The binder covers a surface of phosphoheptose isomerase, from Candidatus Saccharibacteria, where short strands meet loops that mix nonpolar and charged side chains. It is a 71-residue minibinder with two helices joined by a loop. Every structure and outcome here is a computed prediction, not a laboratory measurement.

Target: MTELQQHIAAQTSVAQIERVLRQADYHITGVDSQRPWGGFVCIDPAQAGQFAVDFFAASGVEIKDKVDAPLSPKILFVRPGARLSWQYHHRRAELWRFLTAGAYYCSMSDELPPQSTLARAGDVVRLAAGERHRACGDAQHPTIIAELWQHTDPAHPSTEDDIVRVADDYQRQ

Starting binder: SEEERRALAYAAFWLRLNIEAFAQAYLRSLRAVRAGQYGPEGIERIVENMEKRAEFLIERLEEIERRARRQ

Predicted starting complex, target first:
């Protein structure tokens, strides 16, 4: 992992992650630290190429620094033992890189798989639009994920409201 | 032209990322079915959703082809 990835991986709050990203000259367009499972920091899409270089280099995913594509970068922070909803999106695919260990589920079925997939720091997951998925925090430490949205319709980009929650530990359906 | 080259690069990059995501979802689905993770209803849901994604990719390819012909 790079120096920046290691620095982000060491943080224990959304606010600390935001600070590190600003120090690395990222323009932050949104912060949410109040999700029941944790939160996230949104980065200006104009810097998606820089984000891809910083967080997805040597990942097996080839994203060039001069990408002319509808991408939206963010960093997810998942509290120890917390889980995001079992969810899918209509207008985006997602690329994840786990910066710290955690787990996830993914399936084209509405049924949650019987076992989660363990993820180590550095692991990359590609999720199709319409594919159900759920990120899971490690039991002992925060799980931090670099996330890159790949909008499927540039005329109607995906948003935080483009979500179908099939199941939710926090009853936000 | 530079605009045409940029539009083609965008289309190729877009298709590549979507094909990779689809292929991984497809492989995960086949492996899960082979492992017996789903009953008949779950398998039918997987097939339905994979069909929708395949049709989406075909539509995007056709749209890219139409745009290239307008140039």

At the outset, helix 1 runs from the target's D68–L71 past Q150 to R126 and A128. The connecting loop and helix 2 lie against target residues S107–E111, and helix 2 continues toward T152. Each design is made from, and compared with, the running best, initially the starting binder.

## Design 1: A25R

A25R is predicted to bind much more weakly. The binder's A25, in helix 1, packs against the target's M108, whereas the arginine variant has no reliable pose. A long, charged side chain probably cannot fit where a methyl group sits.

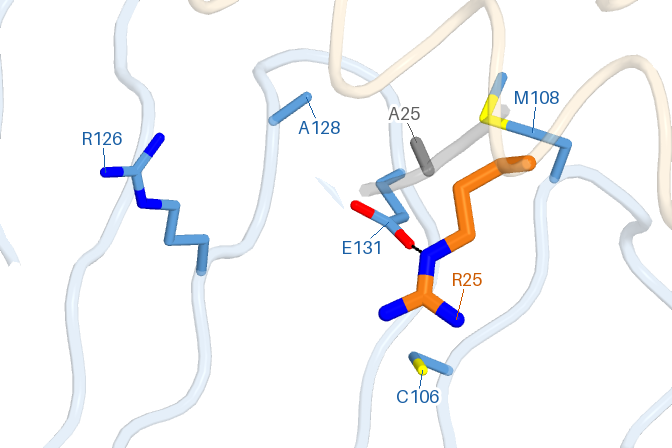
A25R is shown near target M108, R126 and E131, with the old side chain gray, the new one orange and target residues blue. Each close-up shows one of several predicted models, with close polar atoms joined by dashes; the text follows the consensus of the predictions, so the two can differ.

## Design 2: R6E/N49S/R53W

With R6E/N49S/R53W, predicted binding is far weaker. The binder's R6 has no consistent target contact, but in helix 2, N49 and R53 hydrogen-bond to the backbone of target M108 and A129, respectively. Serine may be too short and tryptophan too bulky to replace them. The variant cannot be placed with confidence, and no single substitution can be blamed.

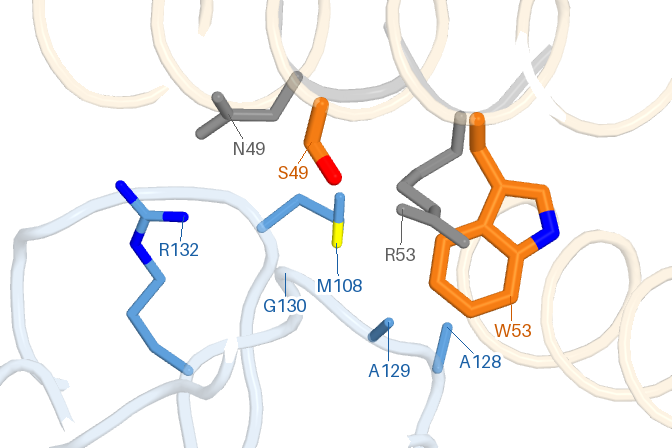
R53W and N49S are laid onto the earlier design's pose near target M108, A129 and R132.

## Design 3: G42Y

G42Y is expected to bind much more weakly. The binder's G42, early in helix 2, only grazes target S109, and with tyrosine the complex becomes uncertain. The aromatic ring may crowd the target's loop.

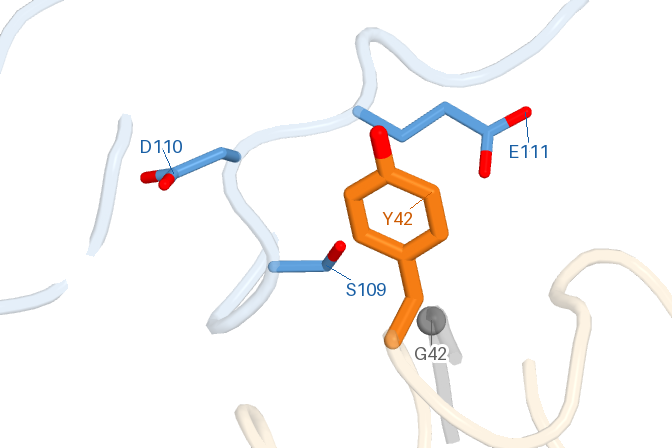
G42Y is shown beside target S109, D110 and E111.

## Design 4: R53S

R53S is predicted to bind more tightly and becomes the running best. Serine gives up arginine's hydrogen bond and packing with target A129, and only brushes that residue and M108. Elsewhere, binder S29 gains a hydrogen bond to the backbone of M108 and binder F22 meets target A128, while some other packing shifts or is lost. A smaller side chain may let the helices settle more favorably.

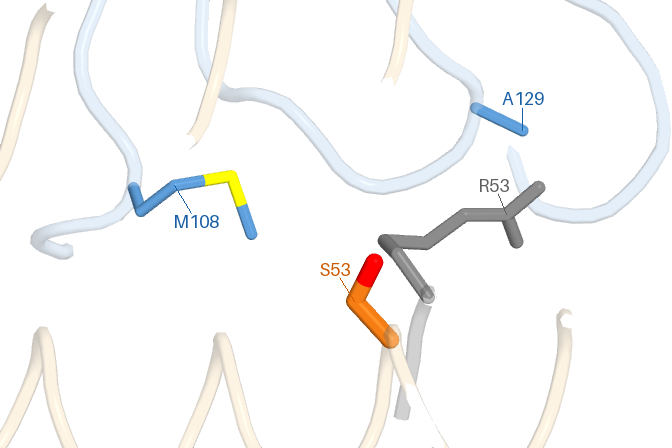
R53S is shown with target M108 and A129.

## Design 5: Y10L

For Y10L, the prediction is much weaker binding. In the running best, the binder's Y10 in helix 1 packs against target P70 and P154, whose rings suit an aromatic partner. Leucine reaches neither and just skims D68 and A69. Binder W14 picks up contacts with P70 and the backbone of target H151, apparently without making up the loss.

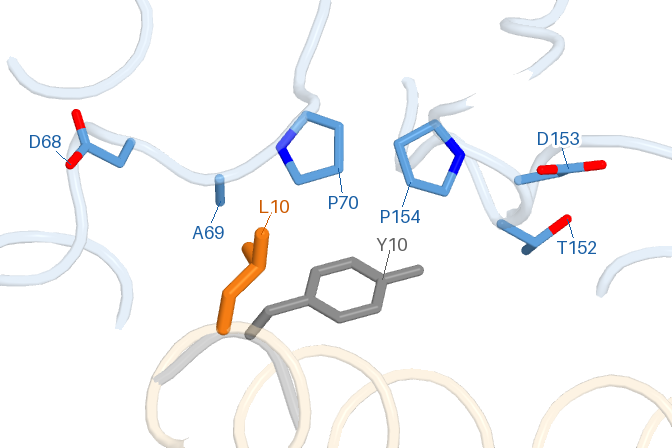
Y10L is shown among target D68, A69, P70 and P154.

## Design 6: Y10L/L17Q/F22A

Y10L/L17Q/F22A is predicted to bind more tightly, and all three helix 1 substitutions pass into the running best. L10 now packs on target D68. Position 17 trades leucine's packing on target I63 and Q150 for glutamine's side-chain and backbone hydrogen bonds to R126. A22 keeps little of phenylalanine's contact with target A128, while binder W14 gains packing on A69, P70 and L71.

Since Y10L alone is unfavorable, its effect seems to depend on the other substitutions, or is outweighed by them. Their separate contributions are unknown.

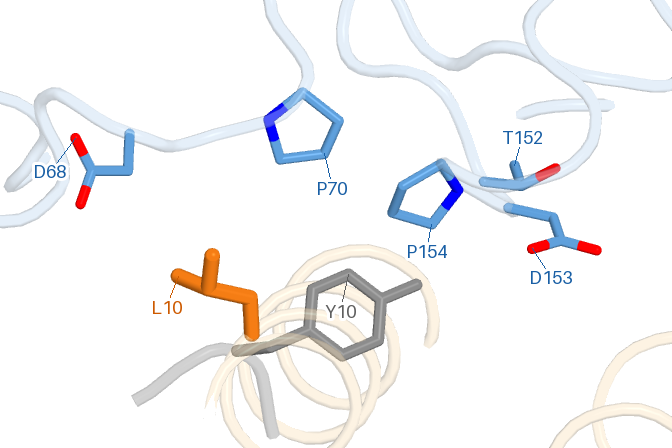
Y10L is shown with target D68, P70 and P154.

## Design 7: G42R

G42R is modelled as binding far more weakly. The backbone of binder G42 hydrogen-bonds to target E111, and arginine replaces that bond with packing and a salt bridge to the same residue. These plausible contacts do not explain the drop.

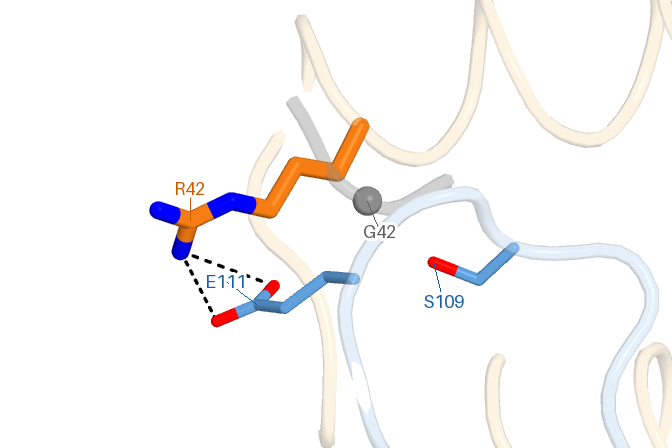
G42R is shown beside target S109 and E111.

## Design 8: N18S/E20K/N49K

Much weaker binding is predicted for N18S/E20K/N49K. In the running best, binder N18 rests on target T152, E20 forms a salt bridge with R126, and N49 hydrogen-bonds to D110, R132 and the backbone of M108. The variant has no dependable pose. Each new lysine would face a target arginine, so repulsion is a possible cause, although the substitutions are not separated.

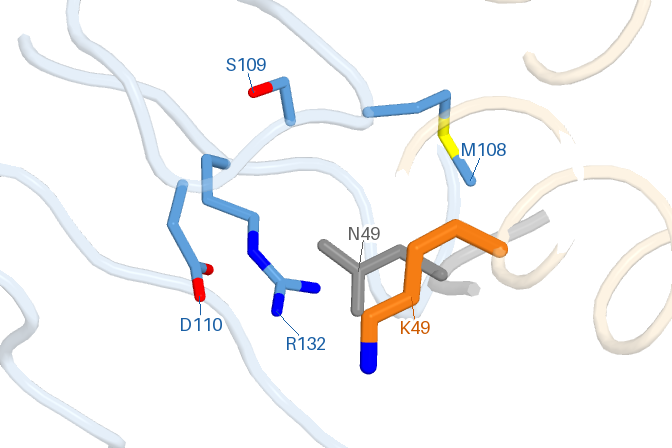
N49K is shown among target M108, S109, D110 and R132.

## Design 9: S53W

S53W is predicted to bind much more weakly. Tryptophan packs on target A128 and A129, where serine makes little contact, but helix 1 pays a price: binder L10 leaves target D68, N18 leaves T152, and Q17 loses its backbone hydrogen bond to R126. Serine outperforms both arginine and tryptophan, suggesting that bulk here disturbs how the binder sits.

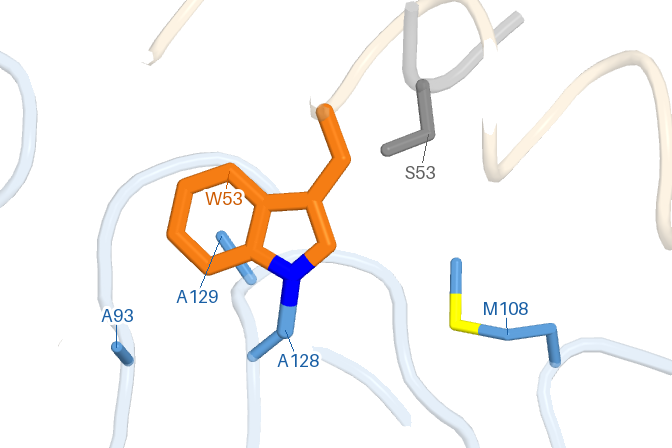
S53W is shown near target M108, A128 and A129.

## Design 10: W14V

With W14V, the binder is predicted to bind more tightly, making this the running best. Valine keeps tryptophan's packing on target P70, L71 and Q150, though not A69. Binder A11 now reaches target P154, and N18 exchanges packing on T152 for hydrogen bonds to the backbone of A93 and Q150. The compact nonpolar side chain probably lets helix 1 lie closer.

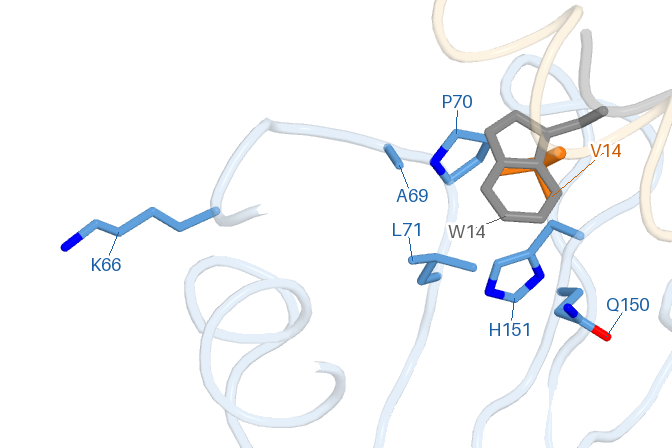
W14V is shown with target A69, P70, L71 and Q150.

## Design 11: R16K/S29K/N49Y

R16K/S29K/N49Y is expected to bind far more weakly. In the running best, binder R16 pairs with target E62, while S29 and N49 both hydrogen-bond to the backbone of M108. No convincing pose emerges for the variant. Lysine at 16 keeps the charge, so crowding by the larger residues at 29 and 49 is a likelier, though untested, explanation.

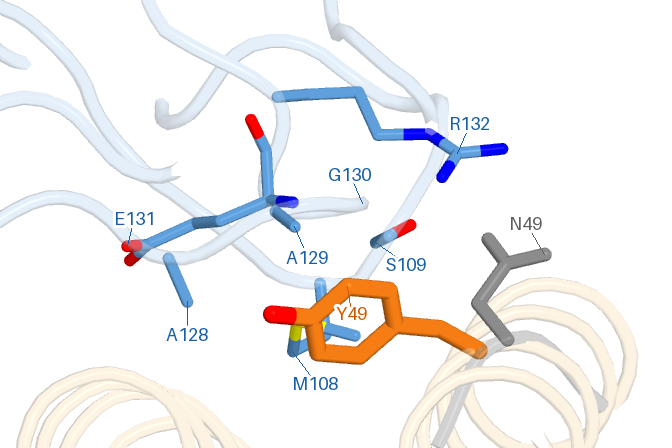
N49Y is laid onto the earlier design's pose near target M108, S109 and R132.

## Design 12: L10M/R16H/I46V

L10M/R16H/I46V leaves predicted binding about the same and is not carried forward. Binder M10 packs on target D68 and A69 as leucine does, and V46 retains isoleucine's contacts with M108 and S109. H16 loses the salt bridge to target E62, while binder N18 and G42 gain hydrogen bonds to T152 and S109, respectively. The salt bridge may be dispensable, or the gains may offset its loss.

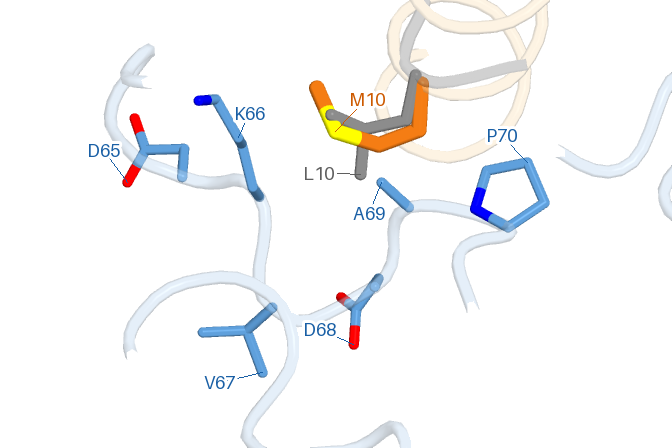
L10M is shown beside target D68, A69 and P70.

## Design 13: R60T

R60T is predicted to bind much more weakly. The binder's R60, late in helix 2, packs against target D153 and forms a salt bridge with it. Short, neutral threonine only grazes T152, and binder Y26 also loses contact with target M108. Arginine's reach and charge probably secure this end of the interface.

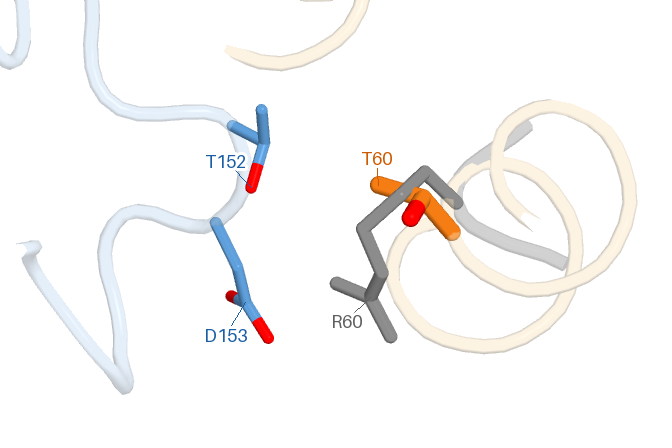
R60T is shown with target T152 and D153.

## Design 14: E41M

E41M makes little difference to predicted binding, so the running best stands. The binder's E41 hardly meets target E111, and methionine finds no lasting partner. Nearby, binder R45 gains a salt bridge to target D110 but also approaches the like-charged R132. Position 41 appears peripheral.

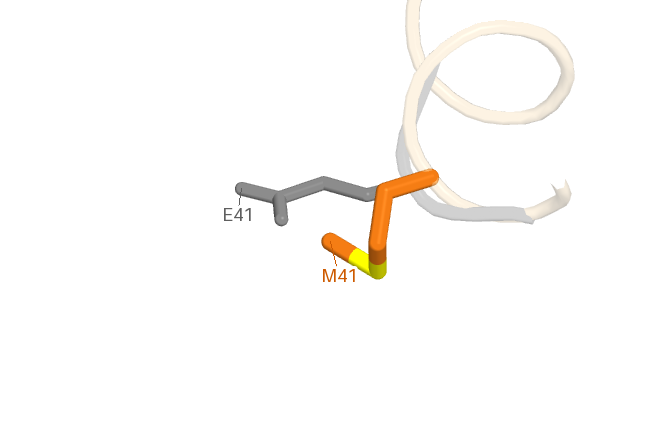
E41M is shown with no target residue close enough to be drawn.

## Design 15: Q17L/N18Q/F56R

Q17L/N18Q/F56R is predicted to bind more weakly. Binder Q17 hydrogen-bonds to target E62, R126 and Q150, whereas leucine only packs on Q150. The longer Q18 rests on target T152 and loses asparagine's bonds to the backbone of A93 and Q150. In helix 2, R56 gives up phenylalanine's packing on T152 and merely brushes target H90. Any of these losses could contribute.

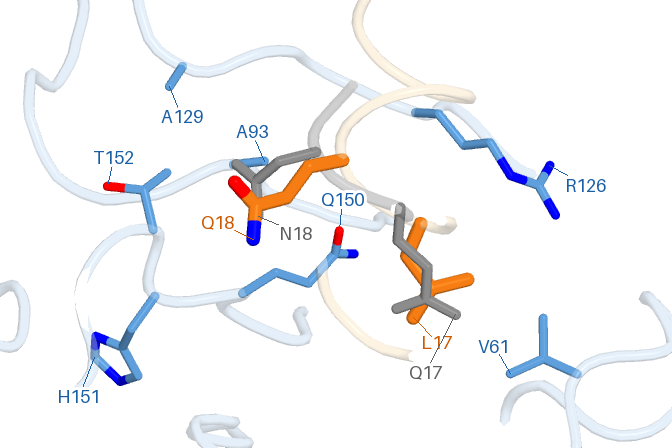
N18Q and Q17L are shown among target A93, R126, Q150 and T152.

## Design 16: G42K

For G42K, predicted binding is essentially unchanged, and glycine stays. Lysine adds packing and a salt bridge to target E111, which glycine now touches only lightly. Binder Y38 loses its contact with E111, while R45 pairs with target D110. Position 42 can therefore hold a long side chain in this background. Arginine makes the same contacts in an earlier background yet fares far worse, a difference the contacts do not explain.

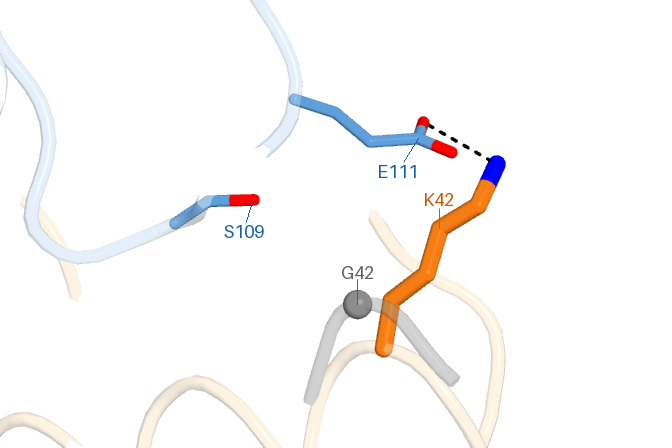
G42K is shown beside target S109 and E111.

## What the predictions favor

The overall best is design 10, carrying Y10L/W14V/L17Q/F22A/R53S. It is predicted to bind much more tightly than the starting binder, with a confidently modelled interface.

Final binder: SEEERRALALAAFVLRQNIEAAAQAYLRSLRAVRAGQYGPEGIERIVENMEKSAEFLIERLEEIERRARRQ

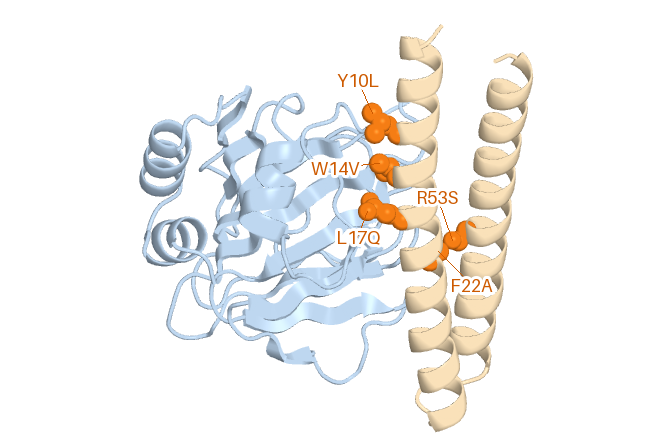
The final complex is shown with the target pale blue, the binder pale orange and the side chains that differ from the start as orange spheres.

The predictions favor a close fit around the target's M108. Binder A25, Y26, I46 and M50 supply packing, S29 and N49 hydrogen-bond to its backbone, and Y38 covers the adjoining loop. Small side chains suit positions 25 and 53, where arginine at the former and tryptophan at the latter are best avoided. Every design replacing N49 fares badly, although always alongside other substitutions.

Along helix 1, the preferred pattern is a compact nonpolar residue at 14, against target P70 and L71, followed by the hydrogen-bonding amides Q17 and N18 near Q150. Leucine or methionine serves at 10 in this setting, though not necessarily in others.

Charge pairs complete the interface: binder E20 with target R126, R28 with E131, and R60 with D153, beside the packing of binder F56 on T152. R60 has the clearest support, since replacing it alone sharply weakens predicted binding. An added salt bridge is no guarantee of improvement, however, and at position 42 no tested side chain improves on glycine, with tyrosine and arginine the ones to avoid.